Fitting a nanobody to deoxyribose-phosphate aldolase

A protein surface of charged side chains and exposed backbone is already well served by water, so a binder must replace the hydrogen bonds it displaces. That is the problem at this site on deoxyribose-phosphate aldolase from Streptococcus pneumoniae. All structures and binding effects here come from computation, not experiment.

The target: MKLNKYIDHTLLKQDAKKKQIDSLLSEAREYGFASVCVNPTWVEHAKKGLEGTDVKVCTVVGFPLGATTSTVKAFETKEAIQNGADEIDMVINVGALKSGDLALVESDIRAVVEASGDKLVKVIIEACLLTDQEKVLACQLAQKAGADFVKTSTGFSTGGATIADVRLMRETVGPDMGVKAAGGARSYADALTFVEAGATRIGTSAGVAILKGELADGDY

The starting nanobody: EVQLVESGGGVVQPGGSLRLSCAASGFTLGARTTYWYRQAAGIERELIAAINSKGSTNYVDSVKGRFTISRDNSENTMYLQMNSLRAEDTGLYYCARRIRGRIPPGESEEAYASWGQGTLVTVSS

Here is the predicted structure of the unmutated complex.
């Protein structure tokens, strides 16, 4: 199975250097990934580095905690798009969800969706912090608010994507909405397993290893 | 479940008017750009009108000044007011939203839309 257009080739480490971003961009041009995923400070540089390709620029909003205000998330979204972002990965307000304030969770997502214009929005639920009932609720609210994807994980918490969570999220949102697995795909076999469970995007730093059929080794 | 249901089609004389409705469920219609398309016999579906989340509208030249797209967010419903109808306006009318999360690798997002069943408009004397 050809996986290159499933991959958001990711470098979100806070200490990422320009040279590492340039390597990410070179790899994305070579392998034709769906996107690169970088912190907002790199969006303009990444967009320029991908001129002439169909590789998209994805960035993050309210990341990684989701605990900032909706107005700030909307501002981050608008600025990132002005700088060249094609796709936005936002984090839900996990504390609001845990507190039962479902209206705030929904309006927070809607604020980002509205600020995105027609750019693609993925909603990170941080599945490792949630019960199954809370995962279902978060996905339903993201769908109602008009987001394009639900995404498992930031990669900065206690756990990443699991097969069970991807399957639950796919079942919850139905066949049309996207599901992004993040934080766990290190090999072609891992990536294929997430796709079979219902993922249509995979966030990974190991995109090259996955496409070469190799196991990524070391930290990610 | 995400659904779009069109209604309001019928038979009308040239120069007449119809108002089409598109009721959405399972998502907030006003959160994204939504579209009206039409399909005449033997022709591929064509985009005719769009309304974005801010309420801004766009139309193809063939319908400008005659058709008006609008949205009622409280009813989660989009409308197409069609005036000065012509024989060329005959066809099946669809409301649509874009499906972005299931696009097969290497294909354009603009090629994929979620459709209602359509409502038939016939303009004949």
């Amino acid at each position: 199975m050809k996986l290159n257009k499933y991959i958001d080739h990711t470098l979100l480490k806070q200490d990422a250097k320009k040279k590492q971003i340039d390597s990410l961009l070179s790899e994305a041009r070579e392998y034709g990934f769906a996107s690169v995923c970088v912190n907002p400070t790199w969006v303009e540089h990444a967009k320029k580095g991908l001129e002439g390709t169909d590789v998209k620029v994805c960035t993050v909003v309210g990341f990684p905690l989701g605990a900032t205000t909706s107005t700030v998330k909307a501002f981050e979204t608008k600025e990132a798009i002005q700088n060249g972002a094609d796709e936005i990965d936002m984090v839900i307000n996990v504390g609001a969800l845990k507190s039962g304030d479902l209206a705030l969770v929904e309006s927070d997502i809607r604020a980002v969706v509205e600020a995105s214009g027609d750019k693609l929005v993925k909603v990170i639920i941080e599945a490792c912090l949630l019960t199954d009932q809370e995962k279902v609720l978060a996905c339903q609210l993201a769908q109602k608010a008009g987001a394009d994807f639900v995404k498992t994980s930031t990669g900065f918490s206690t756990g990443g994507a699991t097969i069970a969570d991807v399957r639950l999220m796919r079942e919850t949102v139905g066949p049309d909405m996207g599901v992004k697995a993040a934080g766990g795909a290190r090999s072609y076999a891992d990536a294929l397993t997430f796709v079979e469970a219902g993922a249509t995007r995979i966030g990974t730093s190991a995109g090259v290893a996955i496409l070469k059929g190799e196991l990524a080794d070391g930290d990610y | 479940e995400v659904q779009l249901v069109e209604s309001g089609g019928g038979v009308v004389q040239p120069g007449g008017s119809l108002r089409l409705s598109c009721a959405a469920s399972g998502f907030t219609l006003g959160a994204r750009t939504t579209y009206w398309y039409r399909q005449a016999a033997g022709i591929e579906r064509e985009l005719i009108a769009a309304i974005n989340s801010k309420g801004s509208t766009n139309y193809v030249d063939s319908v400008k000044g005659r058709f008006t797209i609008s949205r009622d967010n409280s009813e989660n419903t989009m409308y197409l007011q069609m005036n000065s109808l012509r024989a060329e306006d005959t066809g099946l009318y669809y409301c649509a939203r874009r499906i972005r999360g299931r696009i097969p690798p290497g294909e354009s997002e603009e090629a994929y839309a979620s459709w209602g069943q359509g409502t038939l408009v016939t303009v004949s004397s």

Numbering is sequential along each chain, not by an antibody scheme. Initially, the nanobody's CDR1 loop meets target helices and loops around Arg110, Asp118 and Lys144, while CDR3 reaches across the target's Asp148, Asp176 and Thr200. Each trial edits the current lead, and only edits that improve it are kept.

Q: What does G26Y/G101K/R102K do to the starting design?

A: It is far inferior by the score. Originally, CDR1's Gly26 grazes the target, while in CDR3, Gly101's backbone hydrogen-bonds to target Thr200 and Arg102 rests against target Arg170, Pro175 and Asp176. The variant cannot be placed reliably. Replacing glycines may crowd or stiffen the loops, but no edit is isolated.

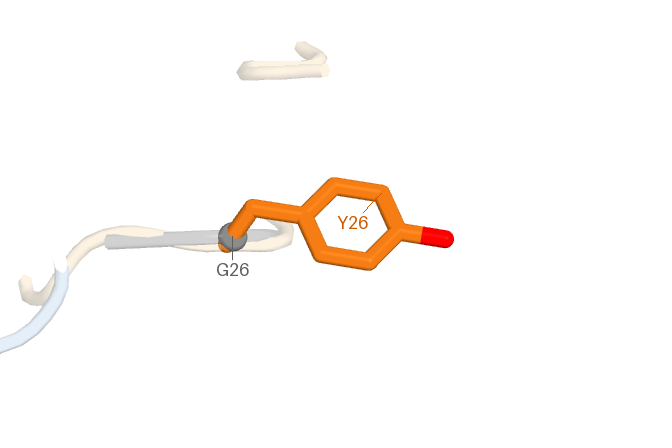
G26Y overlaid on the earlier pose, old residue gray and new orange, with no target residue (blue in these close-ups) near enough to draw. Throughout, dashed lines are the polar contacts of just the one model drawn; only those that persist from model to model count as bonds in the text.

Q: How does R32S/G106R fare?

A: By the score, it is far inferior. CDR1's Arg32 forms a salt bridge with target Asp148 and hydrogen-bonds to target Ser116 and nearby backbone, whereas CDR3's Gly106 has no lasting contact. Serine is probably too short to maintain that network, though the variant has no dependable pose to check.

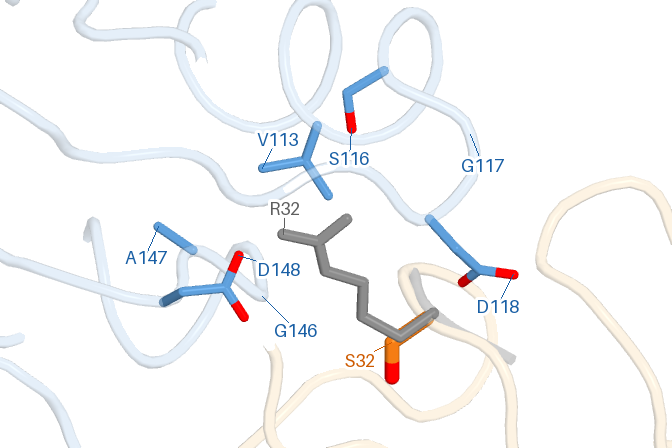
R32S overlaid on the earlier pose, near target Val113, Ser116 and Asp148.

Q: What about R102E/P105G, both in CDR3?

A: The pair scores as far inferior. Glutamate might seem a better neighbor than arginine for target Arg170, but it could repel target Asp176. Glycine removes the rigid ring that lies against target Lys5 and Tyr6. With the new pose uncertain, either edit could be responsible.

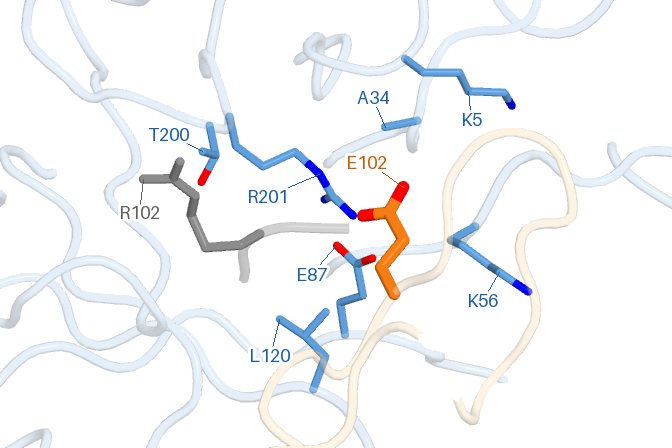
R102E overlaid on the earlier pose, with target residues including Lys5, Thr200 and Arg201.

Q: What happens with F27Y/R102K?

A: This design is superior by the score and becomes the current lead. Lys102 forms a salt bridge with target Asp176, without arginine's close approach to the positive target Arg170. In CDR1, Tyr27 settles against target Gly146, where phenylalanine only brushed Gln143 and Lys144. Better charge pairing is a plausible reason, though both edits may contribute.

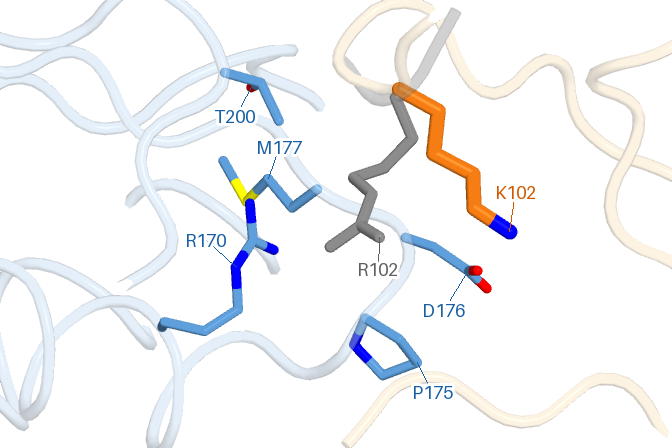
R102K beside target Arg170, Pro175 and Asp176.

Q: How does I99F/G106S compare?

A: The score rates it superior, so both CDR3 edits carry forward. Phe99 lies against target Asp176 as isoleucine did, and Ser106, like glycine, finds no steady partner, so their contacts do not explain the gain. Elsewhere, binder Arg97 gains hydrogen bonds to the backbone of target Gly146 and Ala147, and Tyr27 shifts from target Gly146 to Lys144.

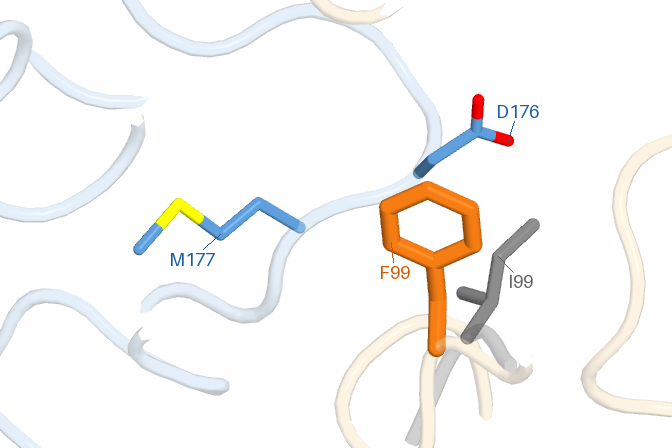
I99F beside target Asp176 and Met177.

Q: What follows from Y27A/T28A/T33D in CDR1?

A: The result is far inferior by the score. Ala27 loses the ring's packing against target Lys144, and Ala28 loses hydrogen bonds to target Arg110 and the Lys144 backbone. Asp33 gives up threonine's hydrogen bond to target Asp118, plausibly because two carboxylates repel. Binder Arg32 also sheds part of its network.

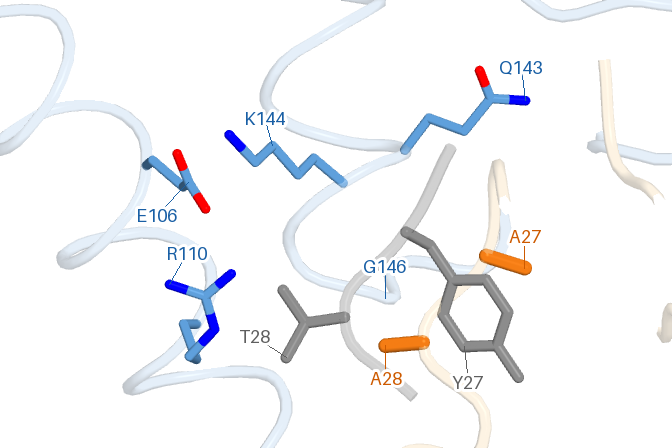
Y27A/T28A near target Arg110, Gln143 and Lys144.

Q: And Y27D/G101L?

A: It is far inferior by the score, with no trustworthy pose. Aspartate removes the ring lying against target Lys144, while leucine adds bulk where the binder's backbone bonds to target Thr200. As in the first trial, position 101 may lack room for a side chain.

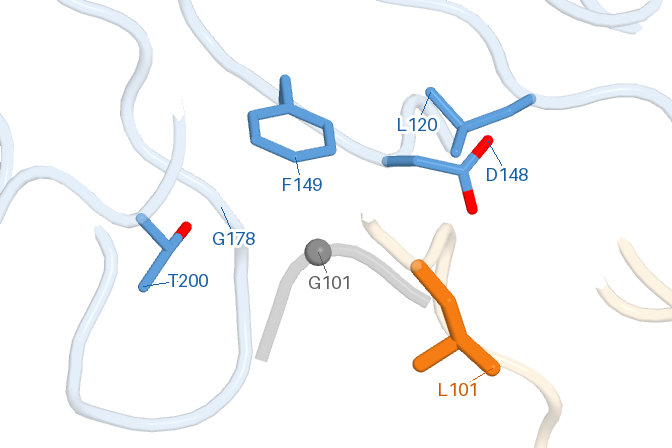
G101L overlaid on the earlier pose, near target Phe149, Gly178 and Thr200.

Q: What is the effect of Y27W/P104Y?

A: The score marks it as far inferior. Trp27 keeps the contact with target Lys144, but CDR3's Tyr104 loses proline's packing against target Lys5 and Tyr6. Binder Ile103 gains contacts, while binder Pro105 leaves target Ala34 and Ser114 loses its hydrogen bond to target Asp176. Proline may be needed to shape this loop.

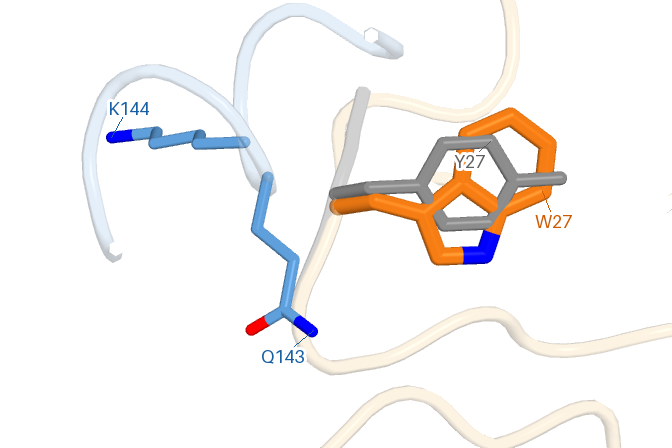
Y27W beside target Gln143 and Lys144.

Q: Where does T28V/R97N/R100Y land?

A: Far inferior by the score, and its placement is unresolved. Valine lacks the hydroxyl Thr28 offers target Arg110. In CDR3, Arg97 bonds to target backbone at Gly146 and Ala147, and Arg100 at Asp118. Their replacements probably cannot reproduce these bonds, though the individual costs are unknown.

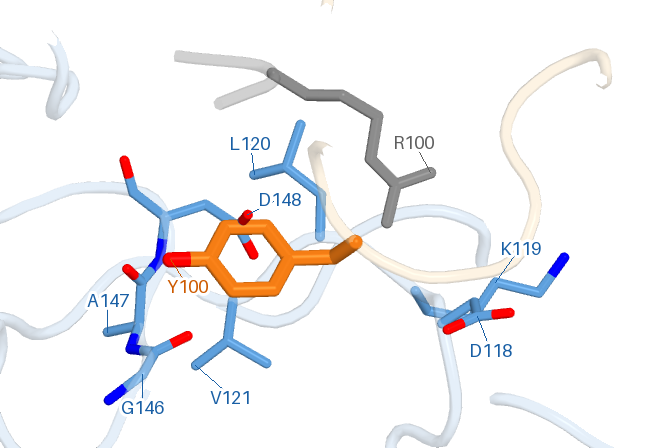
R100Y overlaid on the earlier pose, near target Asp118, Leu120 and Asp148.

Q: What does A31M/K102S bring?

A: A design far inferior by the score, lacking a reliable pose. Serine cannot make Lys102's salt bridge with target Asp176. Methionine may also be too large where CDR1's Ala31 skims target Val113, Ala145 and Gly146.

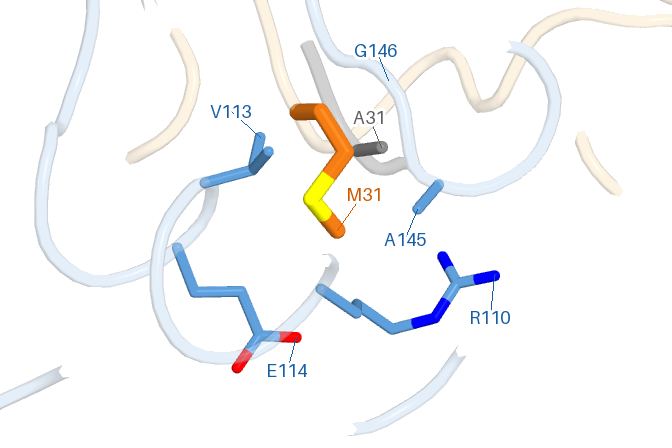
A31M near target Arg110, Val113 and Gly146.

Q: How does G26A/Y27F/I103Y fare?

A: It is superior by the score and takes over as the current lead. Ala26 still only grazes the target, the ring at 27 moves from target Lys144 to Gly146, and CDR3's Tyr103, like isoleucine, has no persistent contact. Binder Ala31 and Arg100 gain packing against target Arg110 and Leu120 respectively, while Thr28 loses its bond to Arg110. These exchanges reveal no clear cause.

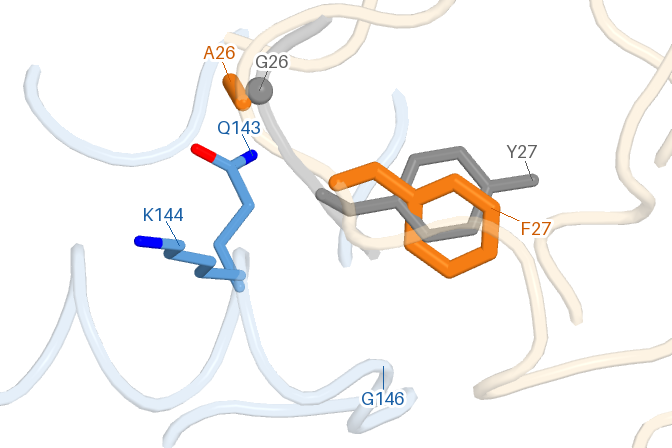
G26A/Y27F near target Gln143, Lys144 and Gly146.

Q: What about F99I/K102E?

A: By the score, it is inferior. Both positions still touch target Asp176, but glutamate replaces a salt bridge with like charges, a likely cost. Binder Arg97 also loses its hold on target Gly146. New contacts from Tyr103 to target Arg170, Pro175 and Val195 apparently do not compensate.

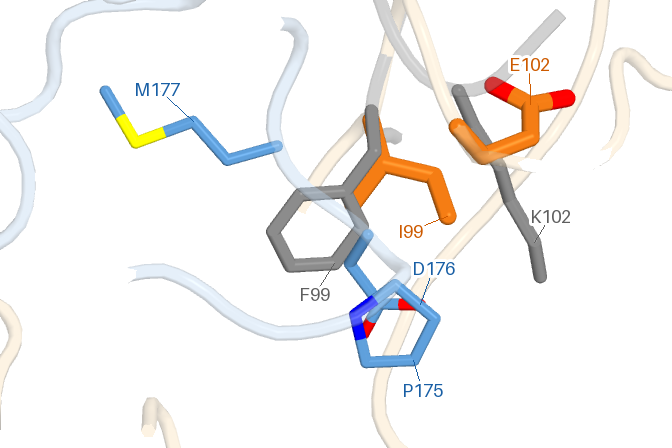
F99I/K102E beside target Pro175, Asp176 and Met177.

Q: What happens with G30A/R97F/G101R?

A: The variant scores as far inferior, and no convincing pose emerges. CDR1's Gly30 only brushes target Arg110, but phenylalanine cannot donate Arg97's hydrogen bonds to the target backbone. Lysine, leucine and now arginine at 101 all accompany a lost pose, suggesting that the approach to target Thr200 needs glycine.

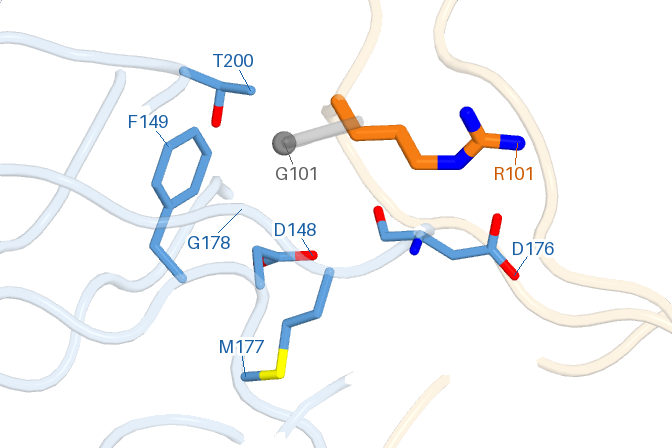
G101R near target Asp148, Asp176 and Thr200.

Q: How does F99L/R100G/S114M compare?

A: These CDR3 edits are far inferior by the score. Leu99 still meets target Asp176, but Met114 loses serine's hydrogen bond to it. Gly100 gives up arginine's salt bridge with target Asp148, packing against Leu120 and bond to the Asp118 backbone. These losses probably outweigh the contacts binder Thr28 and Thr33 recover.

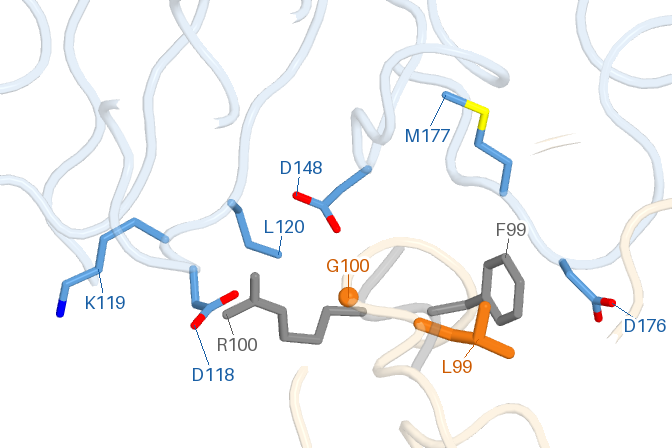
F99L/R100G near target Leu120, Asp148 and Asp176.

Q: What is the effect of R32K/K102R/P105S?

A: The score finds it inferior. Lys32 retains the salt bridge with target Asp148 but loses hydrogen bonds to target Ser116 and the Gly146 backbone, suggesting that arginine's branched tip supplies more than charge. Arg102 keeps the bridge to target Asp176 and adds a backbone bond. Ser105 trades packing against target Lys5 for a backbone bond, and may loosen the loop.

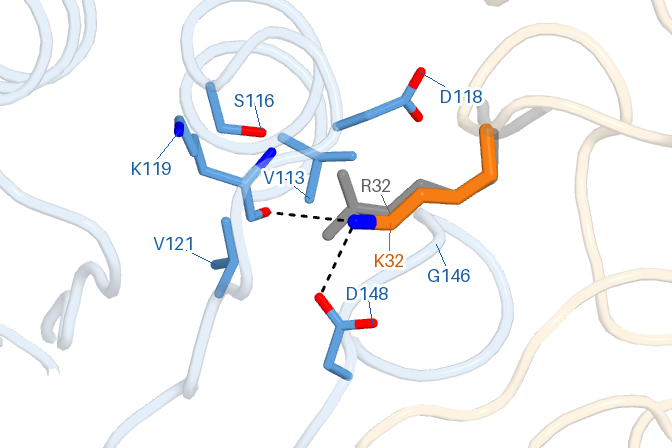
R32K near target Ser116, Gly146 and Asp148.

The best design overall comes from the eleventh trial. It carries G26A/I99F/R102K/I103Y/G106S, with position 27 back at phenylalanine. It is far superior to the start by the score, and its interface is confidently predicted.

The final sequence: EVQLVESGGGVVQPGGSLRLSCAASAFTLGARTTYWYRQAAGIERELIAAINSKGSTNYVDSVKGRFTISRDNSENTMYLQMNSLRAEDTGLYYCARRFRGKYPPSESEEAYASWGQGTLVTVSS

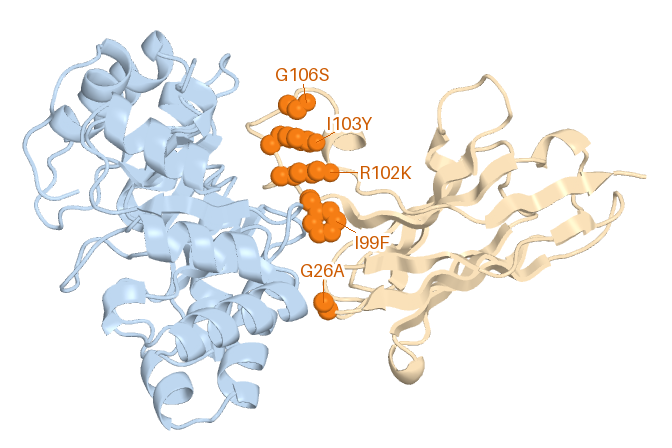
The final complex, target pale blue and binder pale orange, with side chains that differ from the start as orange spheres.

The predictions favor a binder that meets this target's aspartates with positive charge and its exposed backbone with hydrogen-bond donors. That means arginines at 32 and 100 for target Asp148, arginine at 97 for the backbone of target Gly146 and Ala147, and lysine at 102 for target Asp176, although arginine can also make that bridge. Small hydroxyl residues complete the network: Thr28 at the target's Lys144 backbone, Thr33 at its Asp118 and Ser114 at its Asp176.

Around this core, they favor phenylalanine or tyrosine at binder position 27, phenylalanine at 99, glycine at 101, and prolines at 104 and 105 beside target Lys5. They disfavor acids at 33 or 102, bulk at 101, and replacing the arginines at 32, 97 or 100. Since every trial combines edits, each of these preferences remains an inference.